Student: The target is a HEPN domain-containing protein from Frankiaceae, possibly just one domain of it.

Target sequence: MSVMTPLEWQSVASERSRDAEVLHQAERSLAAAYMAWYTVECLAKALIAARGGTPPTGSGAGHDLALLLDLAGFRRSDFSVDIRTHYEQRTVGMRYEYEGTERHREQFRAAVDLAGRLTTRLRRVSARRDR

Starting binder: EDEELLDLEDDFFNNLMLQFDFFLDDNDGDLEAAKEDTKSYFKSLIDDLLDDDDDDDDDDDAEVEAEYTDIFEDMFEEIEAIFRRRRRRR

Predicted complex (target, then binder):
Amino acid sequence: MSVMTPLEWQSVASERSRDAEVLHQAERSLAAAYMAWYTVECLAKALIAARGGTPPTGSGAGHDLALLLDLAGFRRSDFSVDIRTHYEQRTVGMRYEYEGTERHREQFRAAVDLAGRLTTRLRRVSARRDR
Amino acid sequence: EDEELLDLEDDFFNNLMLQFDFFLDDNDGDLEAAKEDTKSYFKSLIDDLLDDDDDDDDDDDAEVEAEYTDIFEDMFEEIEAIFRRRRRRR
């Protein structure tokens, strides 16, 4: 049994990103946000693994975005207050919400921003492997 | 073994597509304004990457910035073309 590689985690993130895009285009804001946060989670795990760590995958720590970002090498000062507010307040319980379309759109946008930052960092780490 | 770099570039492209779409909404469909906002976003990604890099190989910073700028410019040309075609559809 092998440990999941950064590429395997990235592949899962890519699938969830595609899911989020479809849901966003269909104006399914909660579902889009939820999937976009899952993308962020998987990218953070990819980055942790790419840096030689072991990403947490349990039901608690495996979904704690602030912990995952910290383990992935980010400092809280790397993010705006708005971005931090969104990822620190995100819980898997959001999947039970049924109102608040504007808040969900804001969540989606924050998750997409974080995904871009994670992807950029992951590409840099992968490029160092090639040097 | 360039598979990870190719996959990351696809993810990069999709992310920038979403950001451009967000900035289009912010700017009521003004493509040039959205382009400028997207450039600022991408520059912030590069700046964050270089600022957080505590690697003692500092000679790479200019090279890394140039590489990511080239990636962005190539991708954005494609993204802009896609969105201009969407605007012309009936």
């Amino acid at each position: 049994m092998s440990v999941m590689t950064p590429l395997e985690w990235q592949s899962v993130a890519s699938e969830r990103s595609r899911d989020a895009e479809v849901l966003h285009q269909a104006e399914r804001s909660l579902a889009a946000a939820y999937m976009a946060w899952y993308t962020v989670e998987c990218l953070a795990k990819a980055l942790i693994a790419a840096r030689g760590g072991t990403p947490p995958t349990g039901s608690g720590a495996g979904h704690d975005l602030a912990l995952l970002l910290d383990l992935a090498g980010f400092r809280r000062s790397d993010f705006s207050v708005d971005i931090r507010t969104h990822y620190e307040q995100r819980t898997v319980g959001m999947r039970y919400e049924y109102e608040g379309t504007e808040r969900h759109r804001e969540q989606f946008r924050a998750a997409v921003d974080l995904a871009g930052r994670l992807t950029t960092r992951l590409r840099r780490v992968s490029a160092r492997r090639d040097r | 073994e360039d598979e990870e770099l190719l996959d990351l570039e696809d993810d990069f492209f999709n992310n920038l597509m979403l950001q451009f779409d967000f900035f289009l909404d912010d700017n009521d469909g003004d493509l040039e304004a959205a382009k400028e906002d997207t450039k600022s976003y991408f520059k912030s990604l590069i700046d964050d990457l270089l600022d957080d890099d505590d690697d003692d190989d500092d000679d790479d910073d200019a090279e890394v910035e140039a590489e990511y700028t080239d990636i962005f410019e190539d991708m954005f040309e494609e993204i802009e073309a896609i969105f201009r075609r969407r605007r012309r559809r009936r």

Tutor: Every structure and change in binding here is a computational prediction, not an observation.

Student: Round one is E67Q, in the binder's third helix, where E67 forms a salt bridge with target R123. How does it fare?

Tutor: It scores far below the starting design, which stays our reference. The variant cannot be placed reliably on the target. Glutamine has a similar size but no charge, so the pairing with R123 probably matters.

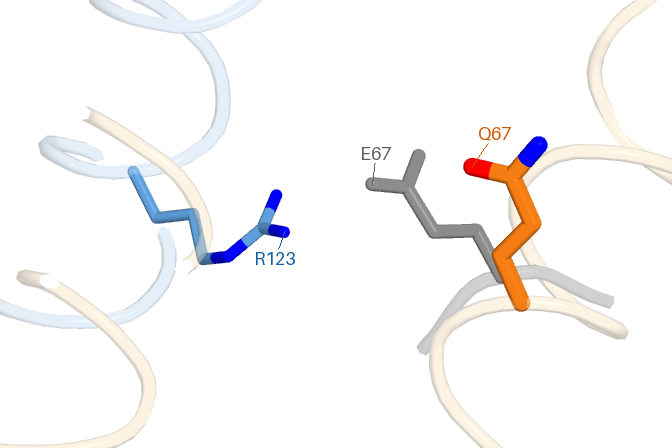
E67Q near target R123, with the variant overlaid on the earlier pose; old side chains are gray, new ones orange and target residues blue. Here and below, any dashes link polar atoms that lie close in one sampled model; a bond that most other predictions lack is treated as absent in the text.

Student: What about D11Y with F12R, in the first helix? D11 hydrogen-bonds to target Q10 and S14, and F12 rests against target T119 and T120.

Tutor: They score about level, so neither is kept. Y11 spreads across target S14, S17, T39, L43, A115 and T119, while R12 meets the like-charged target R123. A gain and a penalty may cancel.

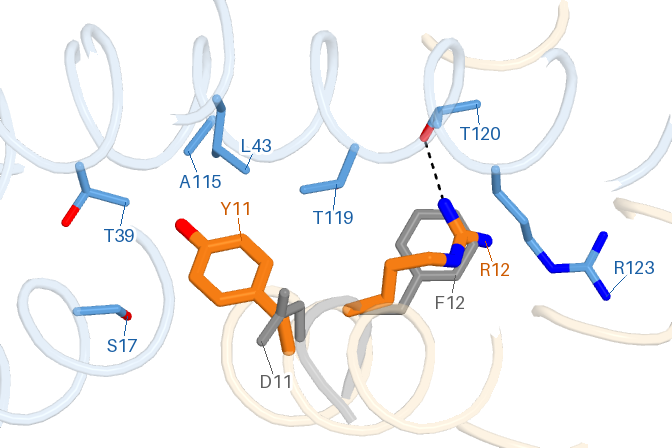
D11Y and F12R with target S17, T39, L43, A115, T119, T120 and R123.

Student: Next is D7V, in the same helix. D7 only grazes target Q10.

Tutor: This is far superior by the score and becomes the reference. V7 merely brushes target Q10 and S14, but binder L5 gains contact with target S126 and A127. Removing a charge may help the helix settle, though the contacts hardly explain so large a gain.

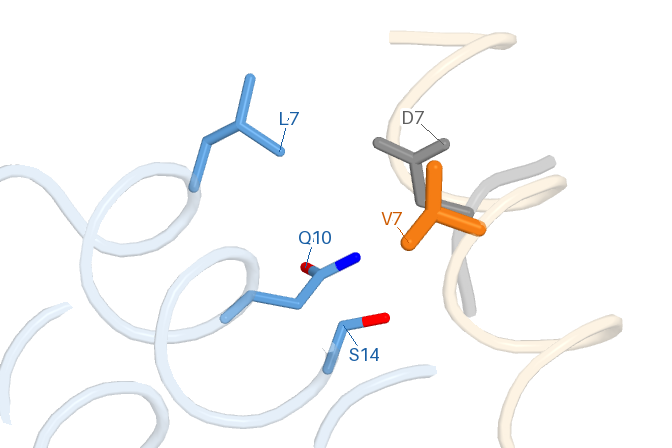
D7V with target L7, Q10 and S14.

Student: And L18Y with F22L, further along? L18 touches target V112, and F22 lies against target F108, R109 and V112.

Tutor: The pair scores below the reference. L22 keeps the same partners, while Y18 trades V112 for target E21. Either could weaken the fit at this largely nonpolar patch.

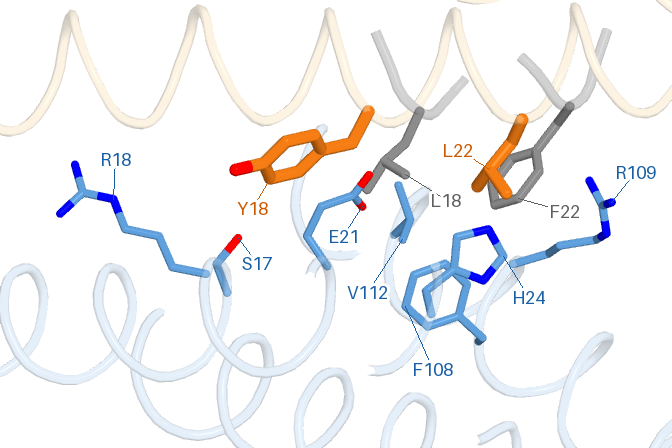
F22L and L18Y with target residues including E21, F108, R109 and V112.

Student: Round five combines L8S, L18Y and D48N. L8 nestles among target Q10, T119, L122 and R123, and L18 meets target V112. In the second helix, D48 pairs with target R121 but lies near target D78.

Tutor: That is far inferior by the score. Y18 reaches target E21, H24, F108 and V112, but S8 and N48 make only faint contact. Lost nonpolar packing and a lost salt bridge are both plausible causes.

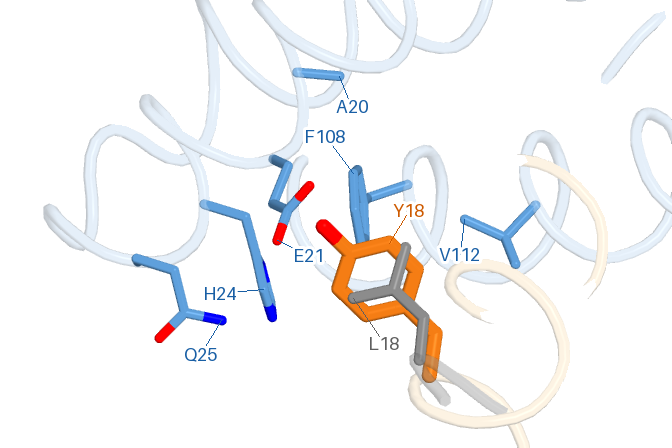
L18Y with target residues including E21, H24, F108 and V112.

Student: What of F23L, Y41F and D53R? First-helix F23 skims target R109, second-helix Y41 skims target V112, D113 and G116, and loop residue D53 has no lasting partner.

Tutor: They fall far below the reference, with no dependable binding position. A new arginine could be repelled by this arginine-rich surface, but no edit can be singled out.

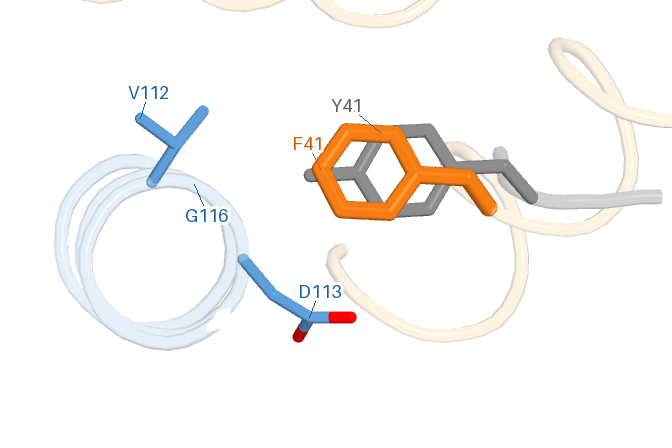
Y41F near target V112, D113 and G116, with the variant overlaid on the earlier pose.

Student: Round seven is V64D. V64, in the third helix, leans on target R124.

Tutor: It is inferior by the score. D64 finds no consistent partner, so in this design it seems to give up a contact without replacing it.

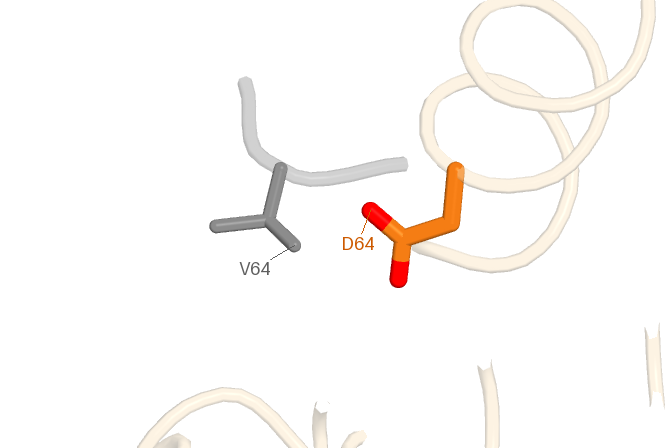
V64D, with the old binder overlaid on the new pose and no target residue close enough to draw.

Student: How about Q19M, L49V and Y68L? First-helix Q19 touches target V112, and second-helix L49 touches target T120, R121 and R124. Third-helix Y68 sits against target T120, R123 and R124, hydrogen-bonding to the latter two.

Tutor: The score hardly moves, and the reference stands. M19 adds target D113, V49 keeps leucine's partners, and L68 loses the hydrogen bonds and most of its packing. These changes may offset one another.

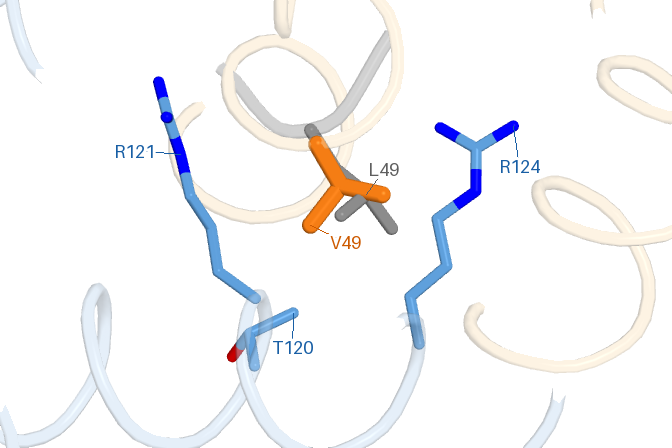
L49V with target T120, R121 and R124.

Student: Now N14R joins V64D. N14, in the first helix, has no regular partner, and V64 touches target R124.

Tutor: Together they score below the reference. R14 hydrogen-bonds to target S17 and pairs with target E21, though beside the positive target R18. D64 keeps R124 and pairs with target R128. Meanwhile binder L5 loses target S126 and A127, so new salt bridges evidently guarantee nothing.

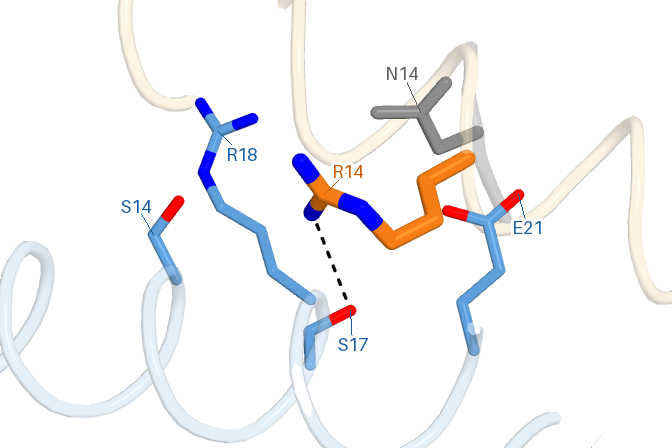
N14R with target S14, S17, R18 and E21.

Student: What does L49A do, given that L49 lies against target T120, R121 and R124?

Tutor: It comes out inferior by the score. A49 no longer reaches R124. Valine did, so alanine is probably too small to cover the nonpolar stretch of that arginine.

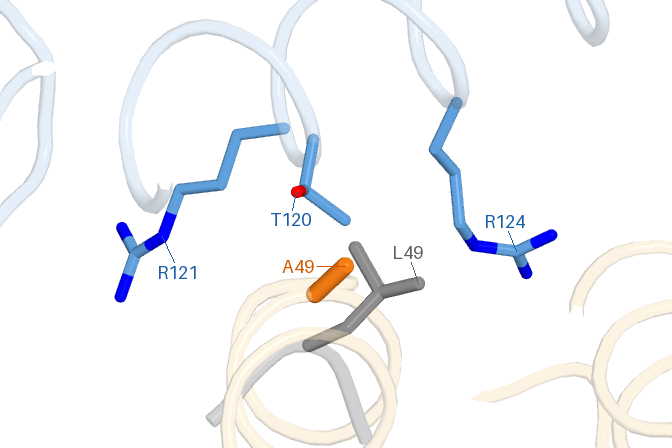
L49A with target T120, R121 and R124.

Student: Round eleven has D2V, L18I and L45M. Near the binder's start, D2 grazes target D130. L18 contacts target V112, and second-helix L45 contacts target R117.

Tutor: This scores far below the reference, and its placement is uncertain. Valine and isoleucine branch close to the backbone and may suit a helix less well, but there are no reliable contacts to explain the drop.

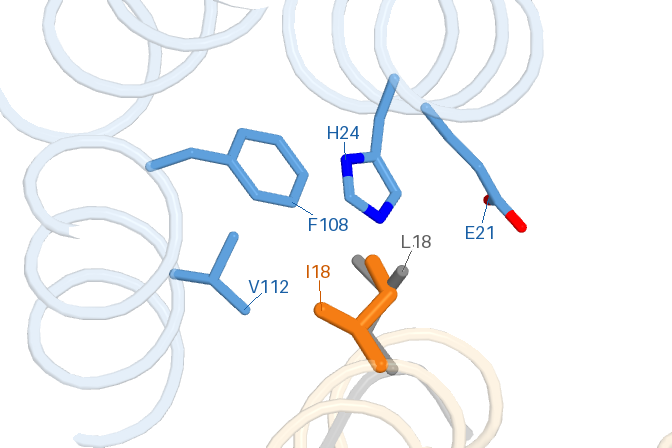
L18I with target E21, H24, F108 and V112.

Student: And N14R alone, replacing that unpartnered asparagine?

Tutor: It is about even with the reference and is not kept. R14 again bonds with target S17 and E21, perhaps offset by repulsion from target R18. This points to V64D as the cost in round nine.

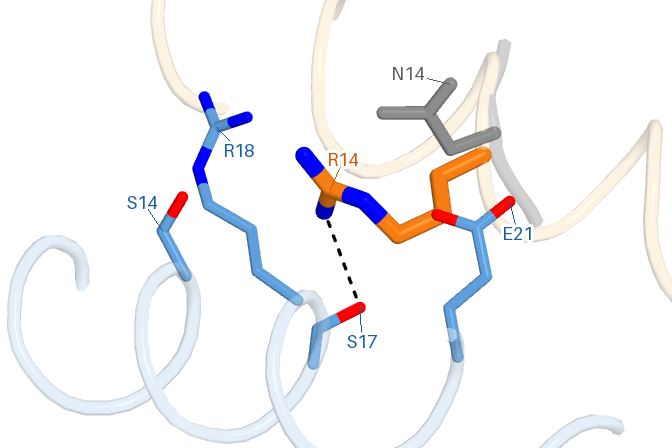
N14R with target S14, S17, R18 and E21.

Student: Next come L18F and V64D, whose old residues touch target V112 and R124, respectively.

Tutor: The result is far inferior by the score. F18 contacts target E21, H24, F108 and V112, while D64 has no stable partner. The drop exceeds that of V64D alone, suggesting the ring fits poorly despite its wider reach.

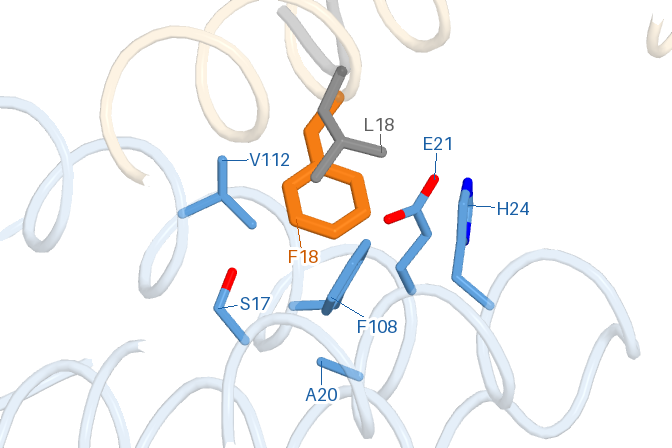
L18F with target residues including E21, H24, F108 and V112.

Student: What about D2S, D11L and N14R? D2 grazes target D130, D11 hydrogen-bonds to target S14, and N14 is unpartnered.

Tutor: They score above the reference and replace it. S2 still just brushes D130, L11 settles against target A13 and S14, and R14 pairs with target E21. Since N14R alone changed little, nonpolar packing at 11 or shedding a charge near D130 may contribute, but neither is isolated.

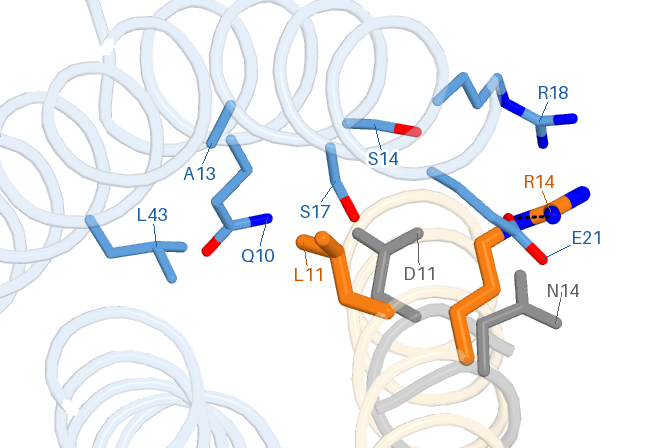
D11L and N14R with target residues including A13, S14, R18 and E21.

Student: Round fifteen is E1S with L49V. The backbone of E1, at the binder's tip, hydrogen-bonds to target D130, and L49 now touches target R121 and R124.

Tutor: It ties, roughly, so the reference stays. S1 keeps the bond, which needs no particular side chain. V49 contacts target T120 and R124, so valine again looks large enough.

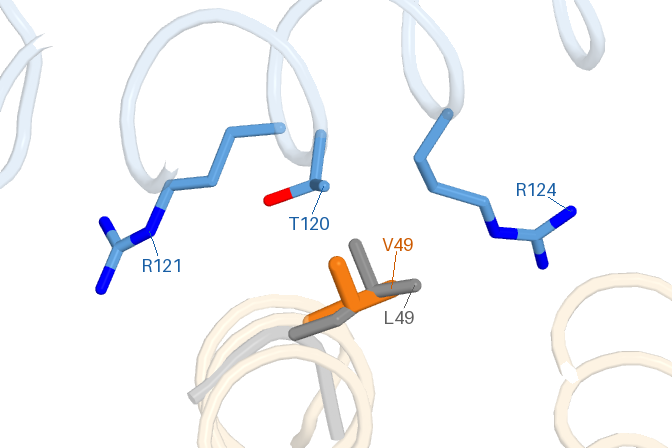
L49V with target T120, R121 and R124.

Student: And L45K with D57W? L45 rests on target R117, and loop residue D57 pairs with target R131.

Tutor: There is no clear change in score, and neither is kept. K45 retains R117 and pairs with target D113. W57 exchanges its salt bridge for packing against target R124, V125 and R128. Binder D48 loses its bridge to target R121, so gains and losses may balance.

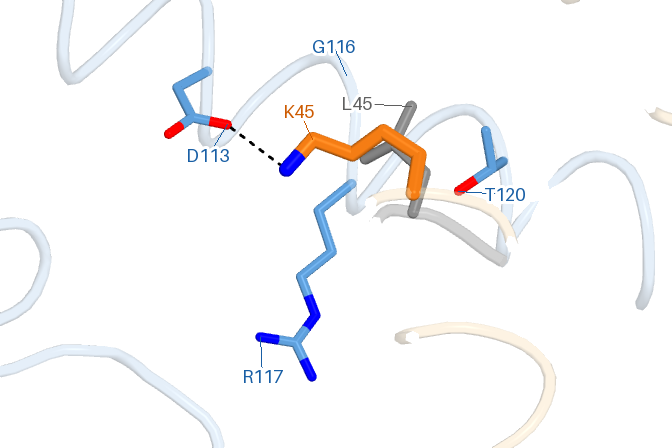
L45K with target D113, G116, R117 and T120.

Student: Then Q19K with V64D, where Q19 touches target V112 and V64 touches target R124?

Tutor: This pair is superior by the score and becomes the reference. K19 keeps V112 and forms a salt bridge with target D113. D64 keeps R124 and pairs with target R128 and R131. V64D featured in poorer designs earlier, so either K19 outweighs its cost or the altered binder positions D64 better.

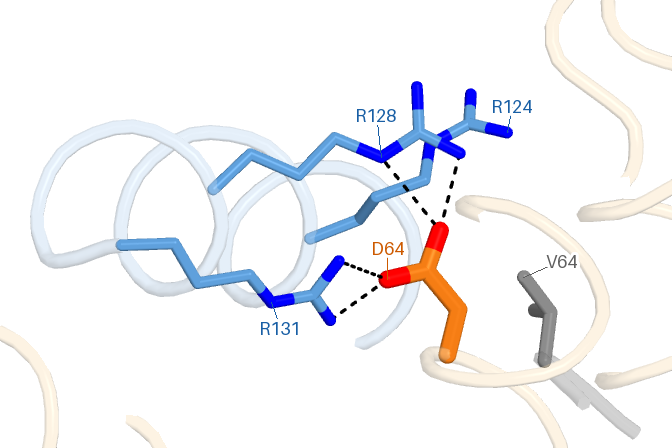
V64D with target R124, R128 and R131.

Student: What of E3D, F12L and D60E? In the first helix, E3 touches target L7, and F12 now only skims target T119 and T120. Third-helix D60 lies against target R128 and pairs with target R131.

Tutor: They score much like the reference, which stays. D3 and L12 keep their predecessors' contacts, and the longer E60 adds a salt bridge to R128. Each preserves the old chemistry, which may explain the similar result.

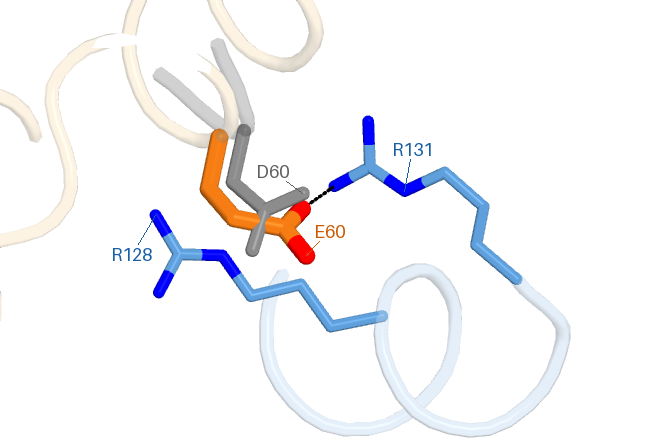
D60E with target R128 and R131.

Student: Which design is best overall?

Tutor: The one from round seventeen, carrying D2S, D7V, D11L, N14R, Q19K and V64D. It scores far above the start, and its interface is predicted with confidence.

Final binder: ESEELLVLEDLFFRNLMLKFDFFLDDNDGDLEAAKEDTKSYFKSLIDDLLDDDDDDDDDDDAEDEAEYTDIFEDMFEEIEAIFRRRRRRR

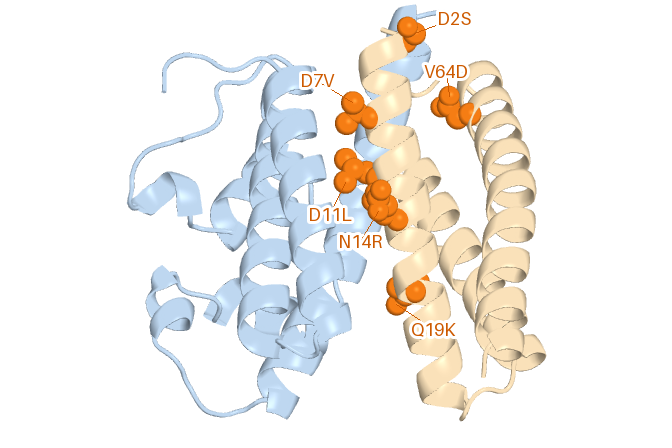
The final complex, with the target pale blue, the binder pale orange and side chains that differ from the start as orange spheres.

Student: So what does this target want from a binder?

Tutor: The predictions favor a largely nonpolar face on the first helix. Binder L5 and L8 cover the region around target L122 and R123, V7 and L11 meet target Q10 and S14, and L18 and F22 cover target F108 and V112. Valine in place of aspartate at 7 is the clearest single gain. At binder position 49, leucine or valine reaches target R124, and Y68 lies against target T120 and R123.

Around this packing, they favor acidic groups facing the target's arginines, notably binder E67 at R123. Binder D25 and D26 meet target R109, D48 and D52 meet R121, and the third helix's acids meet R128 and R131. Binder K19 and R14 complement target D113 and E21, though neither shows a benefit alone.

The predictions argue against neutralizing binder E67 or shrinking L49 to alanine. Every design replacing L18 also scores lower, though always with other edits present. Aspartate at 64 is favored only alongside the other retained edits, so an added salt bridge needs judging within the whole design.